Biochemist: The target is the cyclophilin TM1367-like domain-containing protein from the TACK group.

Target sequence: MKERVEGIESYIVTLRWEGADDTVQLELIRHLSPITIERFYRSLPIRSMVVSSGELIYISAPIETRSEKTRNSMRKGHVAYSISKKMLLIALSDIRLSEPINPMGKVISGMELIRGLRTGMNVELVRS

Starting minibinder: NQQQIKEDMAGLLAKFFNKSMKGELSREEAEEILREFRELRARADPNDKTAQEMEREMNKAAREFFAQ

Predicted complex (target, then binder):
């Protein structure tokens, strides 16, 4: 079986901040939102101050993109992009959103660390 | 609805943070963001812990910005 030889199926992105004992790994699944994911990945590294609403983590990520098979909900641990807010979103729980988002992927490790993120913390998103 | 209000509050706070950090936030724009944020806060559940926390962080960021 030709695993990744035929093309890039996903990207691994590291989310990190000072004070965390380890890092968080995100898997961006290219076919979900190929334009958004490619442009997001190419814009790394990104440094941002986060906002937490208790059920979502918001990370400013100003990229130019468009709607791609948008959804109005996220499952816990899912990653998506908000075009209107120009932000990466990480869901801390299953949630319905008031506006559509481009699905991007999921947290694959470090989910427990993300619950320690609070509004005003500085984070960095980098290519793994 | 309360979810939408919190989403919009988070967006305004992040906009304030991001523009302030980059030196791209004018005094006029900062005042506009604050006005919109406070209007949303007035419509949010006063006892919601997340809304309370965002309000604290916005007030802190605003004090630092306007003290310059």
């Amino acid at each position: 079986m030709k695993e990744r030889v035929e093309g890039i199926e996903s990207y691994i992105v590291t989310l990190r901040w000072e004070g965390a004992d380890d890092t968080v790994q995100l898997e961006l699944i290219r076919h979900l939102s190929p334009i958004t994911i490619e442009r997001f990945y190419r814009s790394l590294p990104i440094r941002s101050m986060v906002v937490s609403s208790g059920e979502l983590i918001y990370i400013s990520a100003p990229i130019e993109t468009r709607s791609e098979k948008t959804r109005n909900s996220m499952r816990k641990g899912h990653v998506a992009y908000s075009i209107s807010k120009k932000m990466l979103l990480i869901a801390l729980s299953d949630i319905r959103l008031s506006e559509p988002i481009n699905p991007m992927g999921k947290v694959i490790s470090g989910m427990e660390l993300i619950r320690g993120l609070r509004t005003g913390m500085n984070v960095e998103l980098v290519r793994s | 609805n309360q979810q939408q209000i919190k989403e919009d509050m988070a967006g305004l706070l992040a906009k304030f943070f991001n523009k302030s950090m980059k030196g791209e936030l004018s005094r006029e724009e900062a005042e506009e963001i604050l006005r919109e944020f406070r209007e949303l806060r007035a419509r949010a559940d006063p006892n919601d812990k997340t809304a309370q926390e965002m309000e604290r962080e916005m007030n802190k960021a605003a004090r630092e910005f306007f003290a310059q």

Structural biologist: All the structures and outcomes here are computed predictions, judged at the binding interface, rather than measurements.

Biochemist: What does Q4E+E7I do to the binder?

Structural biologist: Both positions are in helix 1. Gln4 rests against target Ser98, while Glu7 lies against target Leu97 and hydrogen-bonds to the backbone and side chain of Ser98. Predicted binding is greatly reduced. Glu4 only grazes Ser98, and Ile7 contacts target Tyr58 instead. Losing the glutamate's hydrogen bonds is a likely cost, though either mutation could contribute.

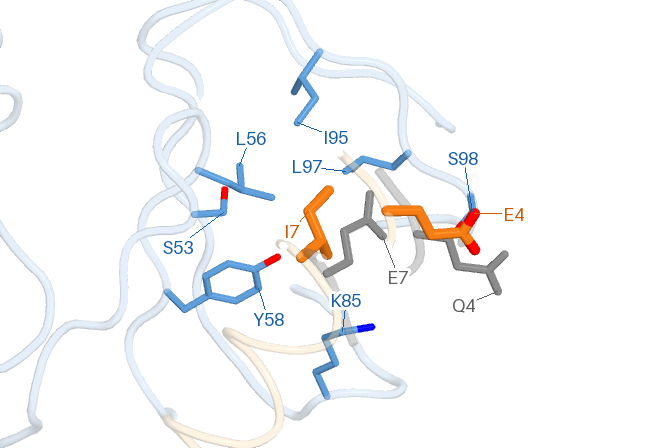
Q4E+E7I, with old side chains in gray, new ones in orange, and target residues including Tyr58, Leu97 and Ser98 in blue. The close-ups each come from a single predicted structure, whose polar contacts are dashed; the description keeps to bonds found in a majority of the models.

Biochemist: What about M54K+E57R, in helix 3?

Structural biologist: Met54 sits against target Val51, and Glu57 against target Thr119. This design underperforms the start in silico. The new residues keep those contacts and add hydrogen bonds to the target backbone at Ser52 and Thr119, but binder Thr50 loses its bond to target Ser53. Placing a charge beside hydrophobic Val51 may outweigh the gains.

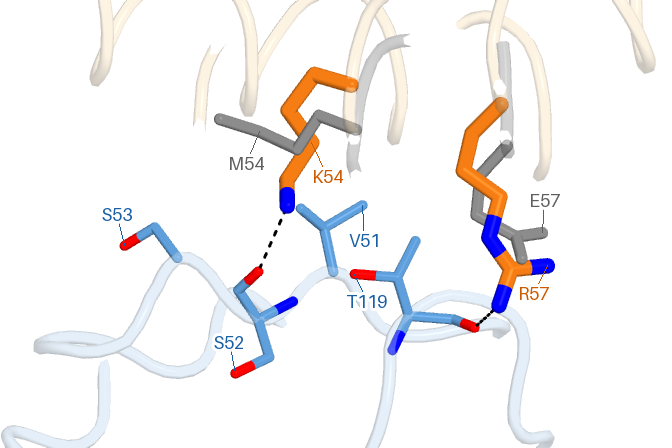
M54K+E57R with target Val51, Ser52, Ser53 and Thr119.

Biochemist: And E7L alone?

Structural biologist: That replaces the glutamate holding the target's Leu97–Ser98 loop, and the design is expected to be a much weaker binder. Leu7 leans on target Tyr58 instead. A leucine side chain cannot hydrogen-bond, so this suggests that the polar grip on Ser98 matters, even with the target's negatively charged Glu99 nearby.

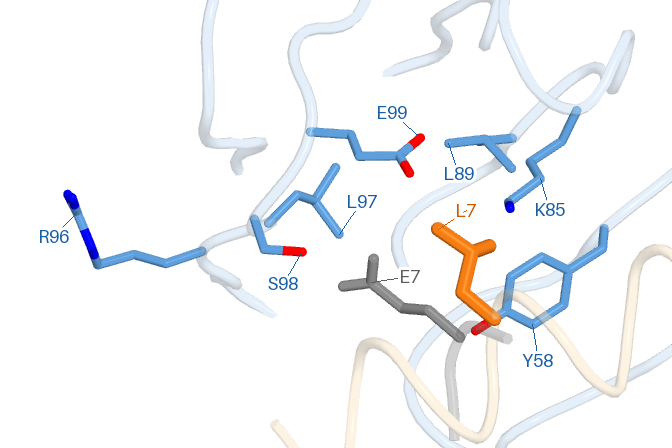
E7L with target Tyr58, Leu97, Ser98 and Glu99.

Biochemist: How does E7M+N18T fare?

Structural biologist: Besides Glu7 at the target's Ser98 loop, this changes Asn18, which meets target Ser60 from farther along helix 1. Predicted binding drops sharply. The binder adopts a different pose, with Met7 making no lasting contact and Thr18 hydrogen-bonding to target Ser53 and Tyr58. The original residues may help set the helix's position.

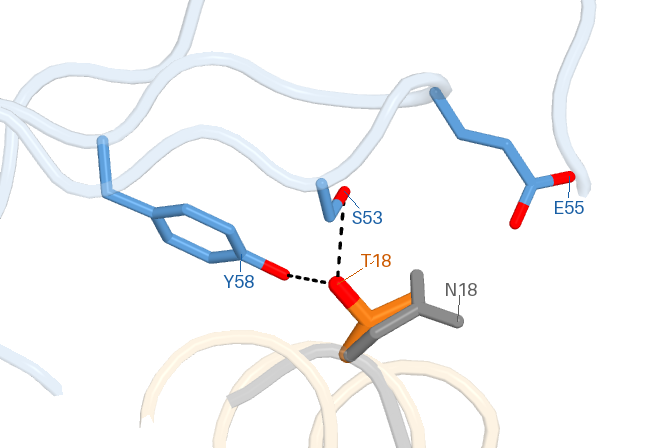
N18T with target Ser53, Glu55 and Tyr58, the old binder overlaid on the new pose.

Biochemist: What happens with L13I+E53V?

Structural biologist: Leu13 in helix 1 contacts target Val51, and Glu53 in helix 3 just brushes target Arg118. The design underperforms by a wide margin in silico. Ile13 still reaches Val51, Val53 has no stable partner, and binder Phe17 loses target Val51 and Gly120. Isoleucine branches close to the backbone, which may disturb the neighboring packing.

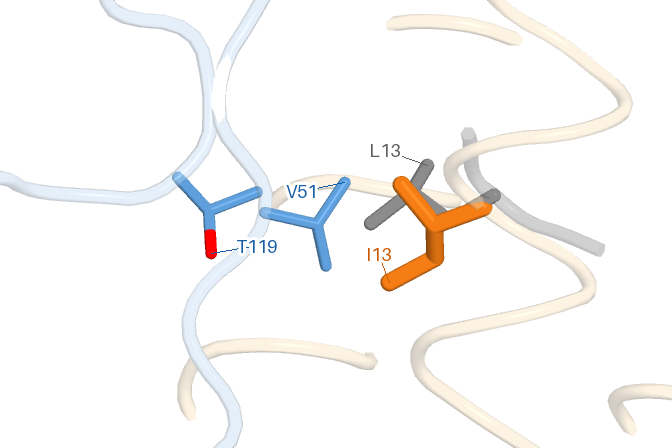
L13I beside target Val51 and Thr119.

Biochemist: And E7L+L13F?

Structural biologist: These replace Glu7 at target Leu97 and Ser98, and Leu13 at target Val51. Predicted binding is reduced. The pose shifts: Leu7 meets target Leu56, and Phe13 spreads over target Met49, Val51 and Thr119, while binder Phe17 loses much of its footing. The new packing may partly offset losing Glu7, since E7L alone costs more.

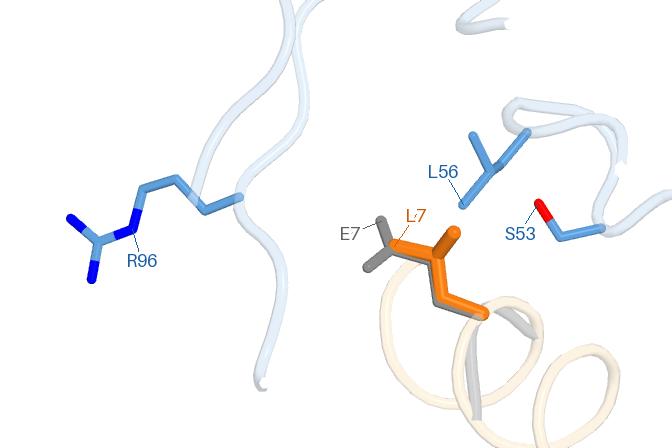
E7L with target Ser53, Leu56 and Arg96, the old binder overlaid on the new pose.

Biochemist: What does M54V do?

Structural biologist: It shortens the helix 3 side chain lying against target Val51. A much weaker binder is expected. Val54 only skims target Ser52, and the binder shifts, costing Glu7 its bond to the target's Ser98 backbone and Phe17 its contacts with target Thr119 and Gly120. Valine is probably too short here, and it also suits helices less well.

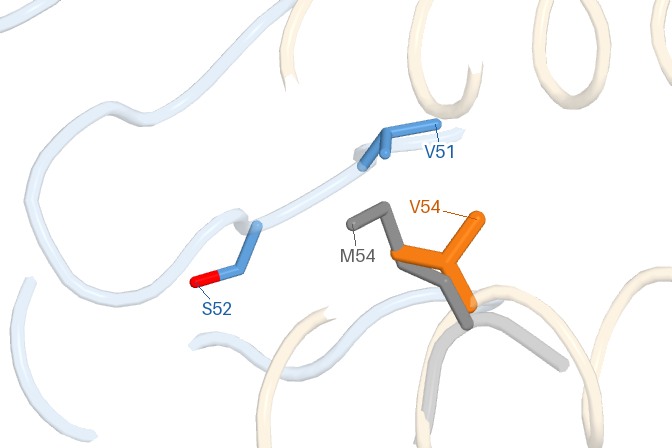
M54V near target Val51 and Ser52.

Biochemist: How about Q4A+K60Q?

Structural biologist: Gln4 touches target Ser98, while Lys60 in helix 3 has no consistent target contact. This design outperforms the start in silico and becomes the working design. Ala4 hardly reaches Ser98, and Gln60 stays off the interface, so the contacts don't explain the gain. Alanine may stabilize the helix, but neither mutation can be credited alone.

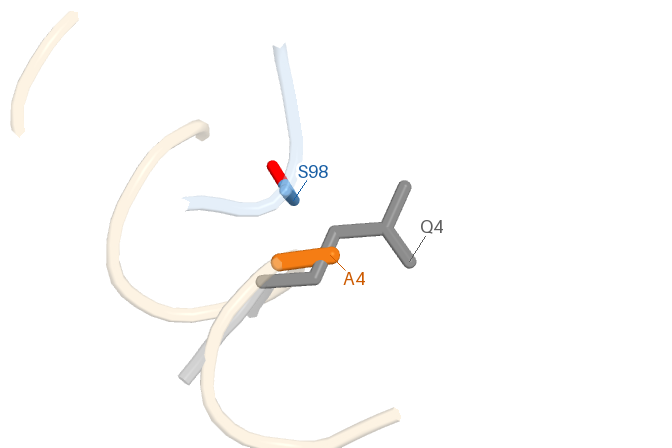
Q4A beside target Ser98.

Biochemist: On that background, what does Q3A+A10I do?

Structural biologist: In helix 1, Gln3 lightly brushes target Ile95 and Arg96, and Ala10 sits against target Tyr58. Predicted binding is greatly reduced. The binder cannot be placed reliably, so its new contacts are unknown. Isoleucine may be too bulky for the space beside Tyr58.

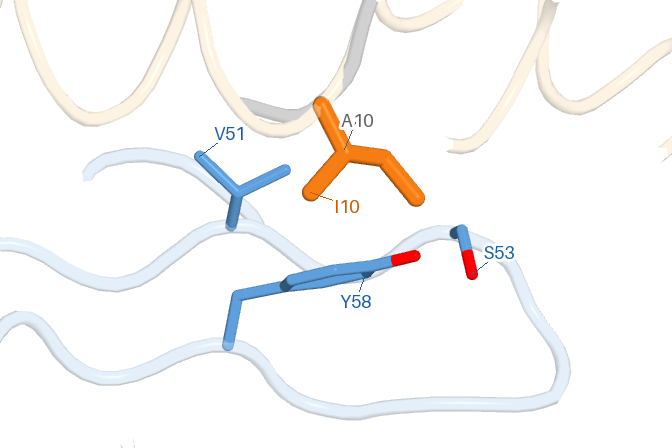
A10I with target Val51, Ser53 and Tyr58, the variant overlaid on the earlier design's pose.

Biochemist: And K15V?

Structural biologist: Lys15 is in helix 1 and has no lasting contact with the target. The mutant underperforms the working design in silico. Val15 makes none either, so the contacts offer no explanation. Trading a soluble, helix-friendly residue for a hydrophobic one could affect the binder itself.

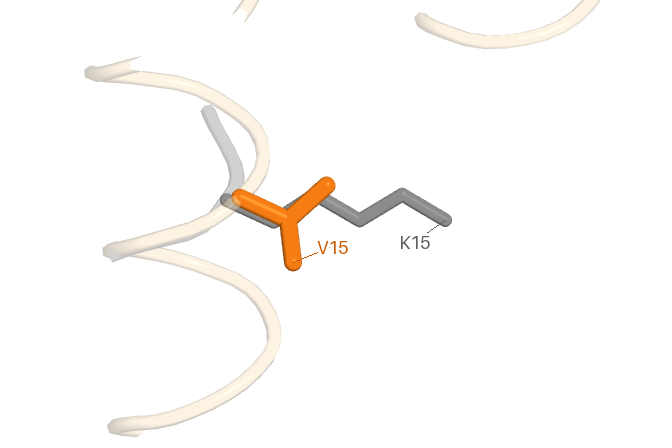
K15V, with no target residue close enough to draw.

Biochemist: What about E7L+K15I?

Structural biologist: Glu7 still holds target Leu97 and Ser98, and Lys15 remains unengaged. This is expected to be a far weaker binder. Leu7 moves to target Leu56 and Tyr58, and Ile15 just grazes target Lys85 and Met87. Binder Asp8 also loses its salt bridge to Lys85. The new contacts apparently cannot replace these polar interactions.

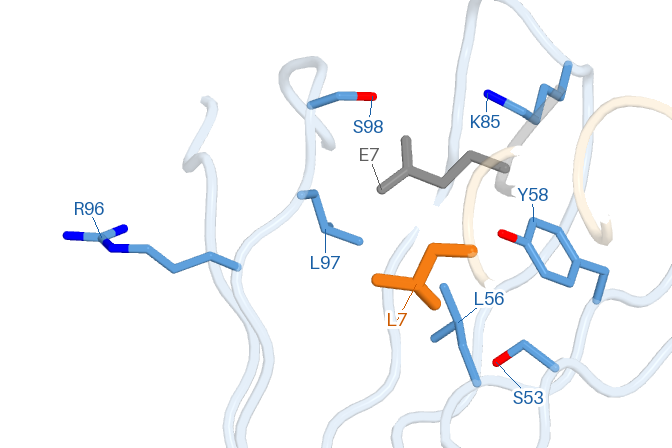
E7L with target Leu56, Tyr58, Lys85 and Ser98.

Biochemist: How does E7Q+F17W compare?

Structural biologist: Glu7 bonds to target Ser98, while Phe17, also in helix 1, covers target Met49, Val51, Thr119 and Gly120. Predicted binding is reduced. Gln7 keeps the Ser98 bonds and also bonds to the target's Arg96 backbone, but Trp17 loses Thr119. Binder Asp8 loses its salt bridge, and Asn18 loses the bonds it makes to target Ser48 and Met49 in the working design. Tryptophan's bulk or the missing charge could be responsible.

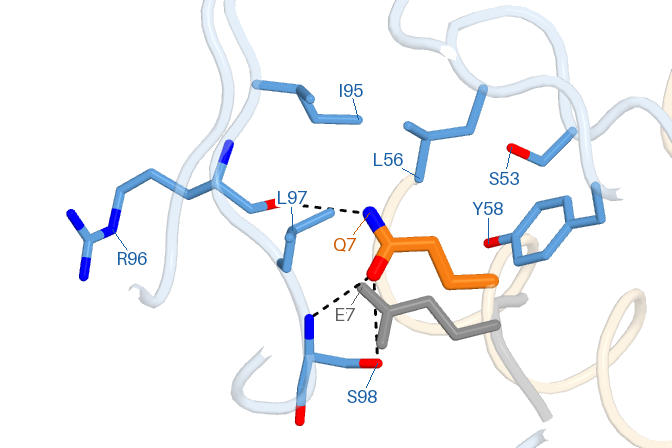
E7Q with target Leu56, Arg96, Leu97 and Ser98.

Biochemist: What happens with K15F?

Structural biologist: This again replaces a lysine with no regular target partner, and the design is expected to be a weaker binder. Phe15 scarcely reaches target Met87, and binder Glu7 slips off target Leu97. The ring probably finds too little surface to bury itself against.

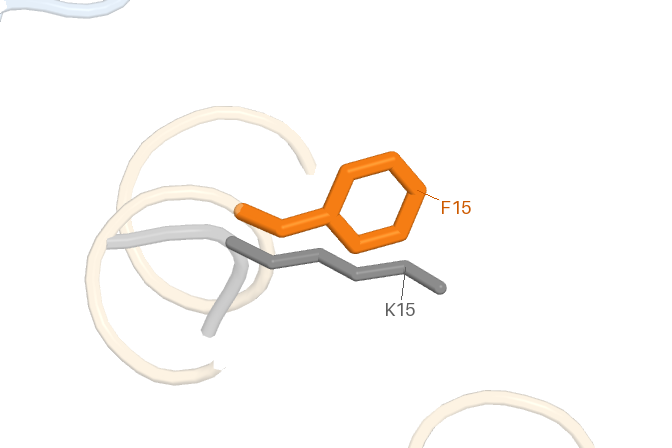
K15F, with no target residue near enough to be shown.

Biochemist: And L13F+N18I?

Structural biologist: Leu13 contacts target Val51. Asn18 touches target Ser60 and hydrogen-bonds to target Ser48 and the Met49 backbone. Predicted binding falls steeply. Both new side chains settle on Val51, with Phe13 also reaching target Thr119, while binder Phe17 loses Val51 and Asp8 loses its salt bridge. Crowding around Val51 and the loss of asparagine's hydrogen bonds are both plausible causes.

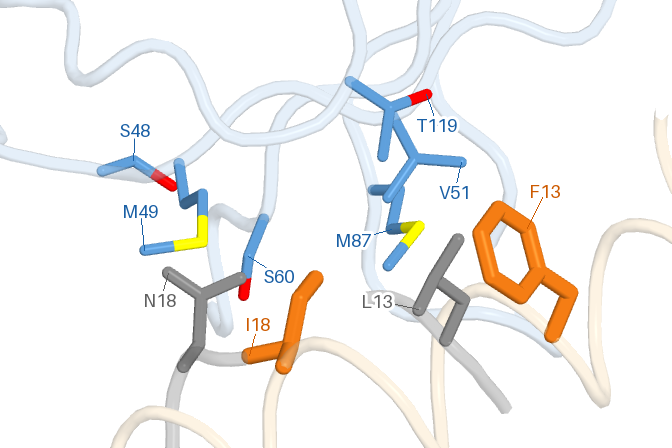
L13F+N18I with target Ser48, Met49, Val51, Ser60 and Thr119.

Biochemist: What does F17M do?

Structural biologist: It removes the ring lying across target Met49, Val51, Thr119 and Gly120. Predicted binding is improved, and this becomes the working design. Met17 keeps all those partners except Val51, and binder Asn18 now nestles against Met49 too. A slimmer, flexible hydrophobic chain may follow this surface better than a rigid ring.

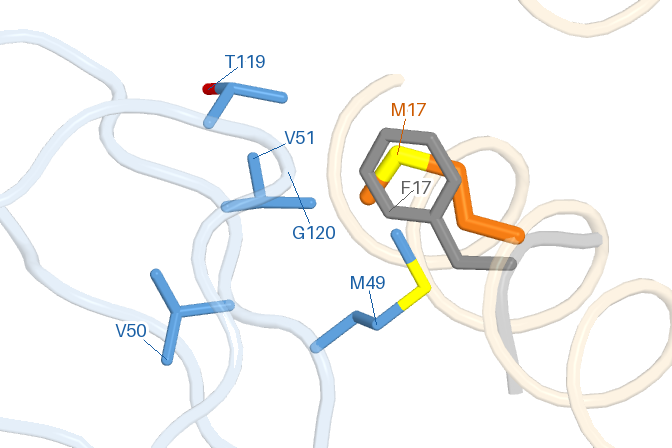
F17M with target Met49, Val51, Thr119 and Gly120.

Biochemist: How about M54L+F66E?

Structural biologist: In the working design, neither Met54 nor Phe66, both in helix 3, holds a stable target contact. The result is expected to be a stronger binder, so both mutations carry forward. Leu54 rests against target Ser53, while Glu66 remains off the interface. Leucine reaches farther than valine and favors helices, and glutamate may suit the binder's surface, but their contributions can't be separated.

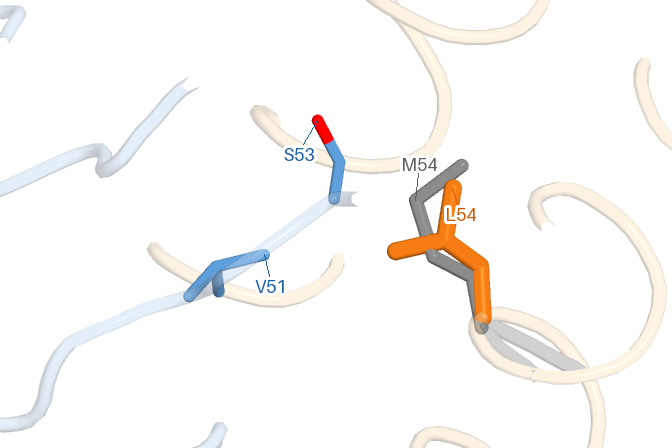
M54L beside target Val51 and Ser53.

Biochemist: And E7D?

Structural biologist: Glu7 lies along target Leu97 and Ser98, bonding to the serine's backbone and side chain. The design underperforms in silico. Asp7 hydrogen-bonds to target Tyr58 instead, and binder Leu54 loses target Ser53. Aspartate keeps the charge but is one carbon shorter, which suggests that reach matters here.

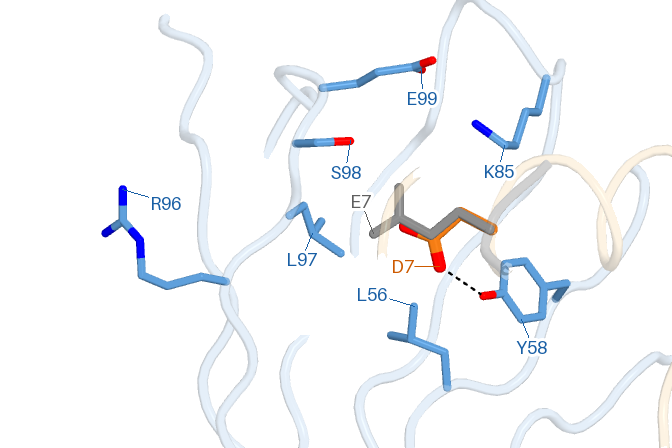
E7D with target Tyr58, Leu97 and Ser98.

Biochemist: What about N18Q?

Structural biologist: Asn18 sits against target Met49, hydrogen-bonding to its backbone and to target Ser48. Predicted binding is greatly reduced. Gln18 makes only glancing contact with target Arg47, Ser48, Met49 and Ser60, and binder Leu54 again leaves target Ser53. The amide is the same, but the longer chain probably carries it out of bonding position.

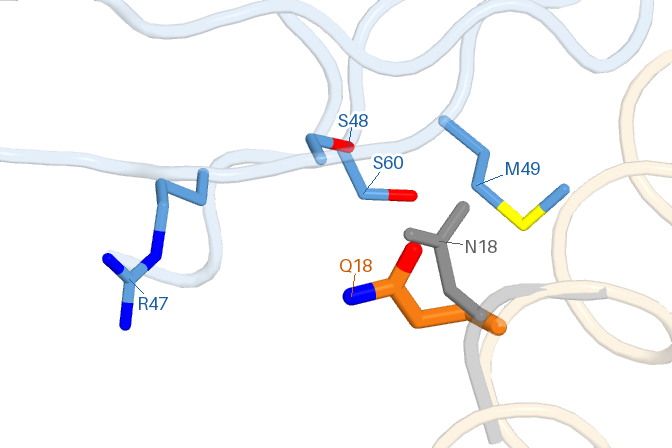
N18Q with target Arg47, Ser48, Met49 and Ser60.

Biochemist: How does A4N fare?

Structural biologist: Ala4 has only a faint contact with target Ser98. The mutant is expected to be a weaker binder than the working design. Asn4 presses against Ser98 and hydrogen-bonds to it, and binder Thr50 bonds to the target's Ser53 backbone, but Leu54 loses its contact there. The added bonds may not repay the lost packing and asparagine's poorer fit in a helix.

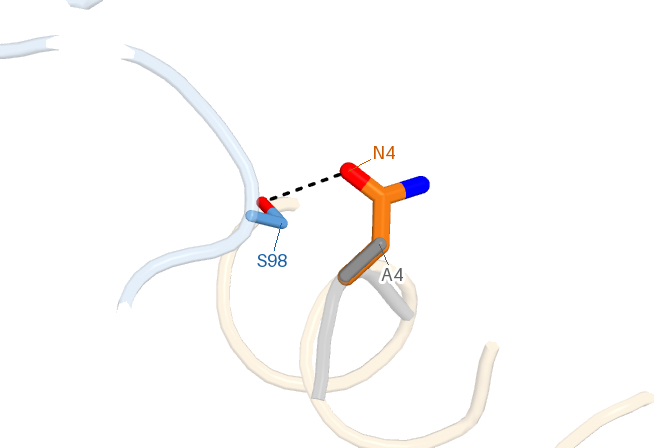
A4N beside target Ser98.

Biochemist: Which design comes out best overall?

Structural biologist: The one carrying Q4A+F17M+M54L+K60Q+F66E. It far outperforms the start in silico, and its interface is predicted with confidence.

Final sequence: NQQAIKEDMAGLLAKFMNKSMKGELSREEAEEILREFRELRARADPNDKTAQELEREMNQAAREFEAQ

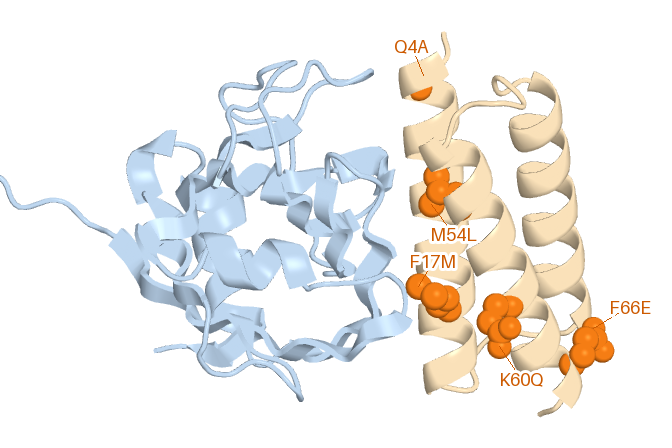
The whole final complex, with the target in pale blue, the binder in pale orange, and side chains that differ from the start as orange spheres.

Biochemist: So what does this target want from a binder?

Structural biologist: The predictions favor a helix with a hydrophobic face and precisely sized polar anchors. Binder Glu7 hydrogen-bonds to target Ser98, and binder Asn18 to target Ser48 and the Met49 backbone. Even shortening the first or lengthening the second by one carbon reduces predicted binding. Binder Asp8 adds a salt bridge to target Lys85.

The hydrophobic face appears to suit small or flexible side chains: Ala10 against target Tyr58, Leu13 against target Val51, Ala14 against target Met87, and Met17 and Met21 around target Met49. From helix 3, Thr50 and Leu54 meet target Ser53, and Glu57 meets target Thr119.

On the binder, the predictions favor alanine over asparagine at position 4 and argue against hydrophobic residues at 7 or 15 and valine at 54. Isoleucine at 10, isoleucine or phenylalanine at 13, and tryptophan at 17 also look unfavorable, though each appears only alongside another mutation. Added contacts do not guarantee better predicted binding, especially when they displace the anchors already in place.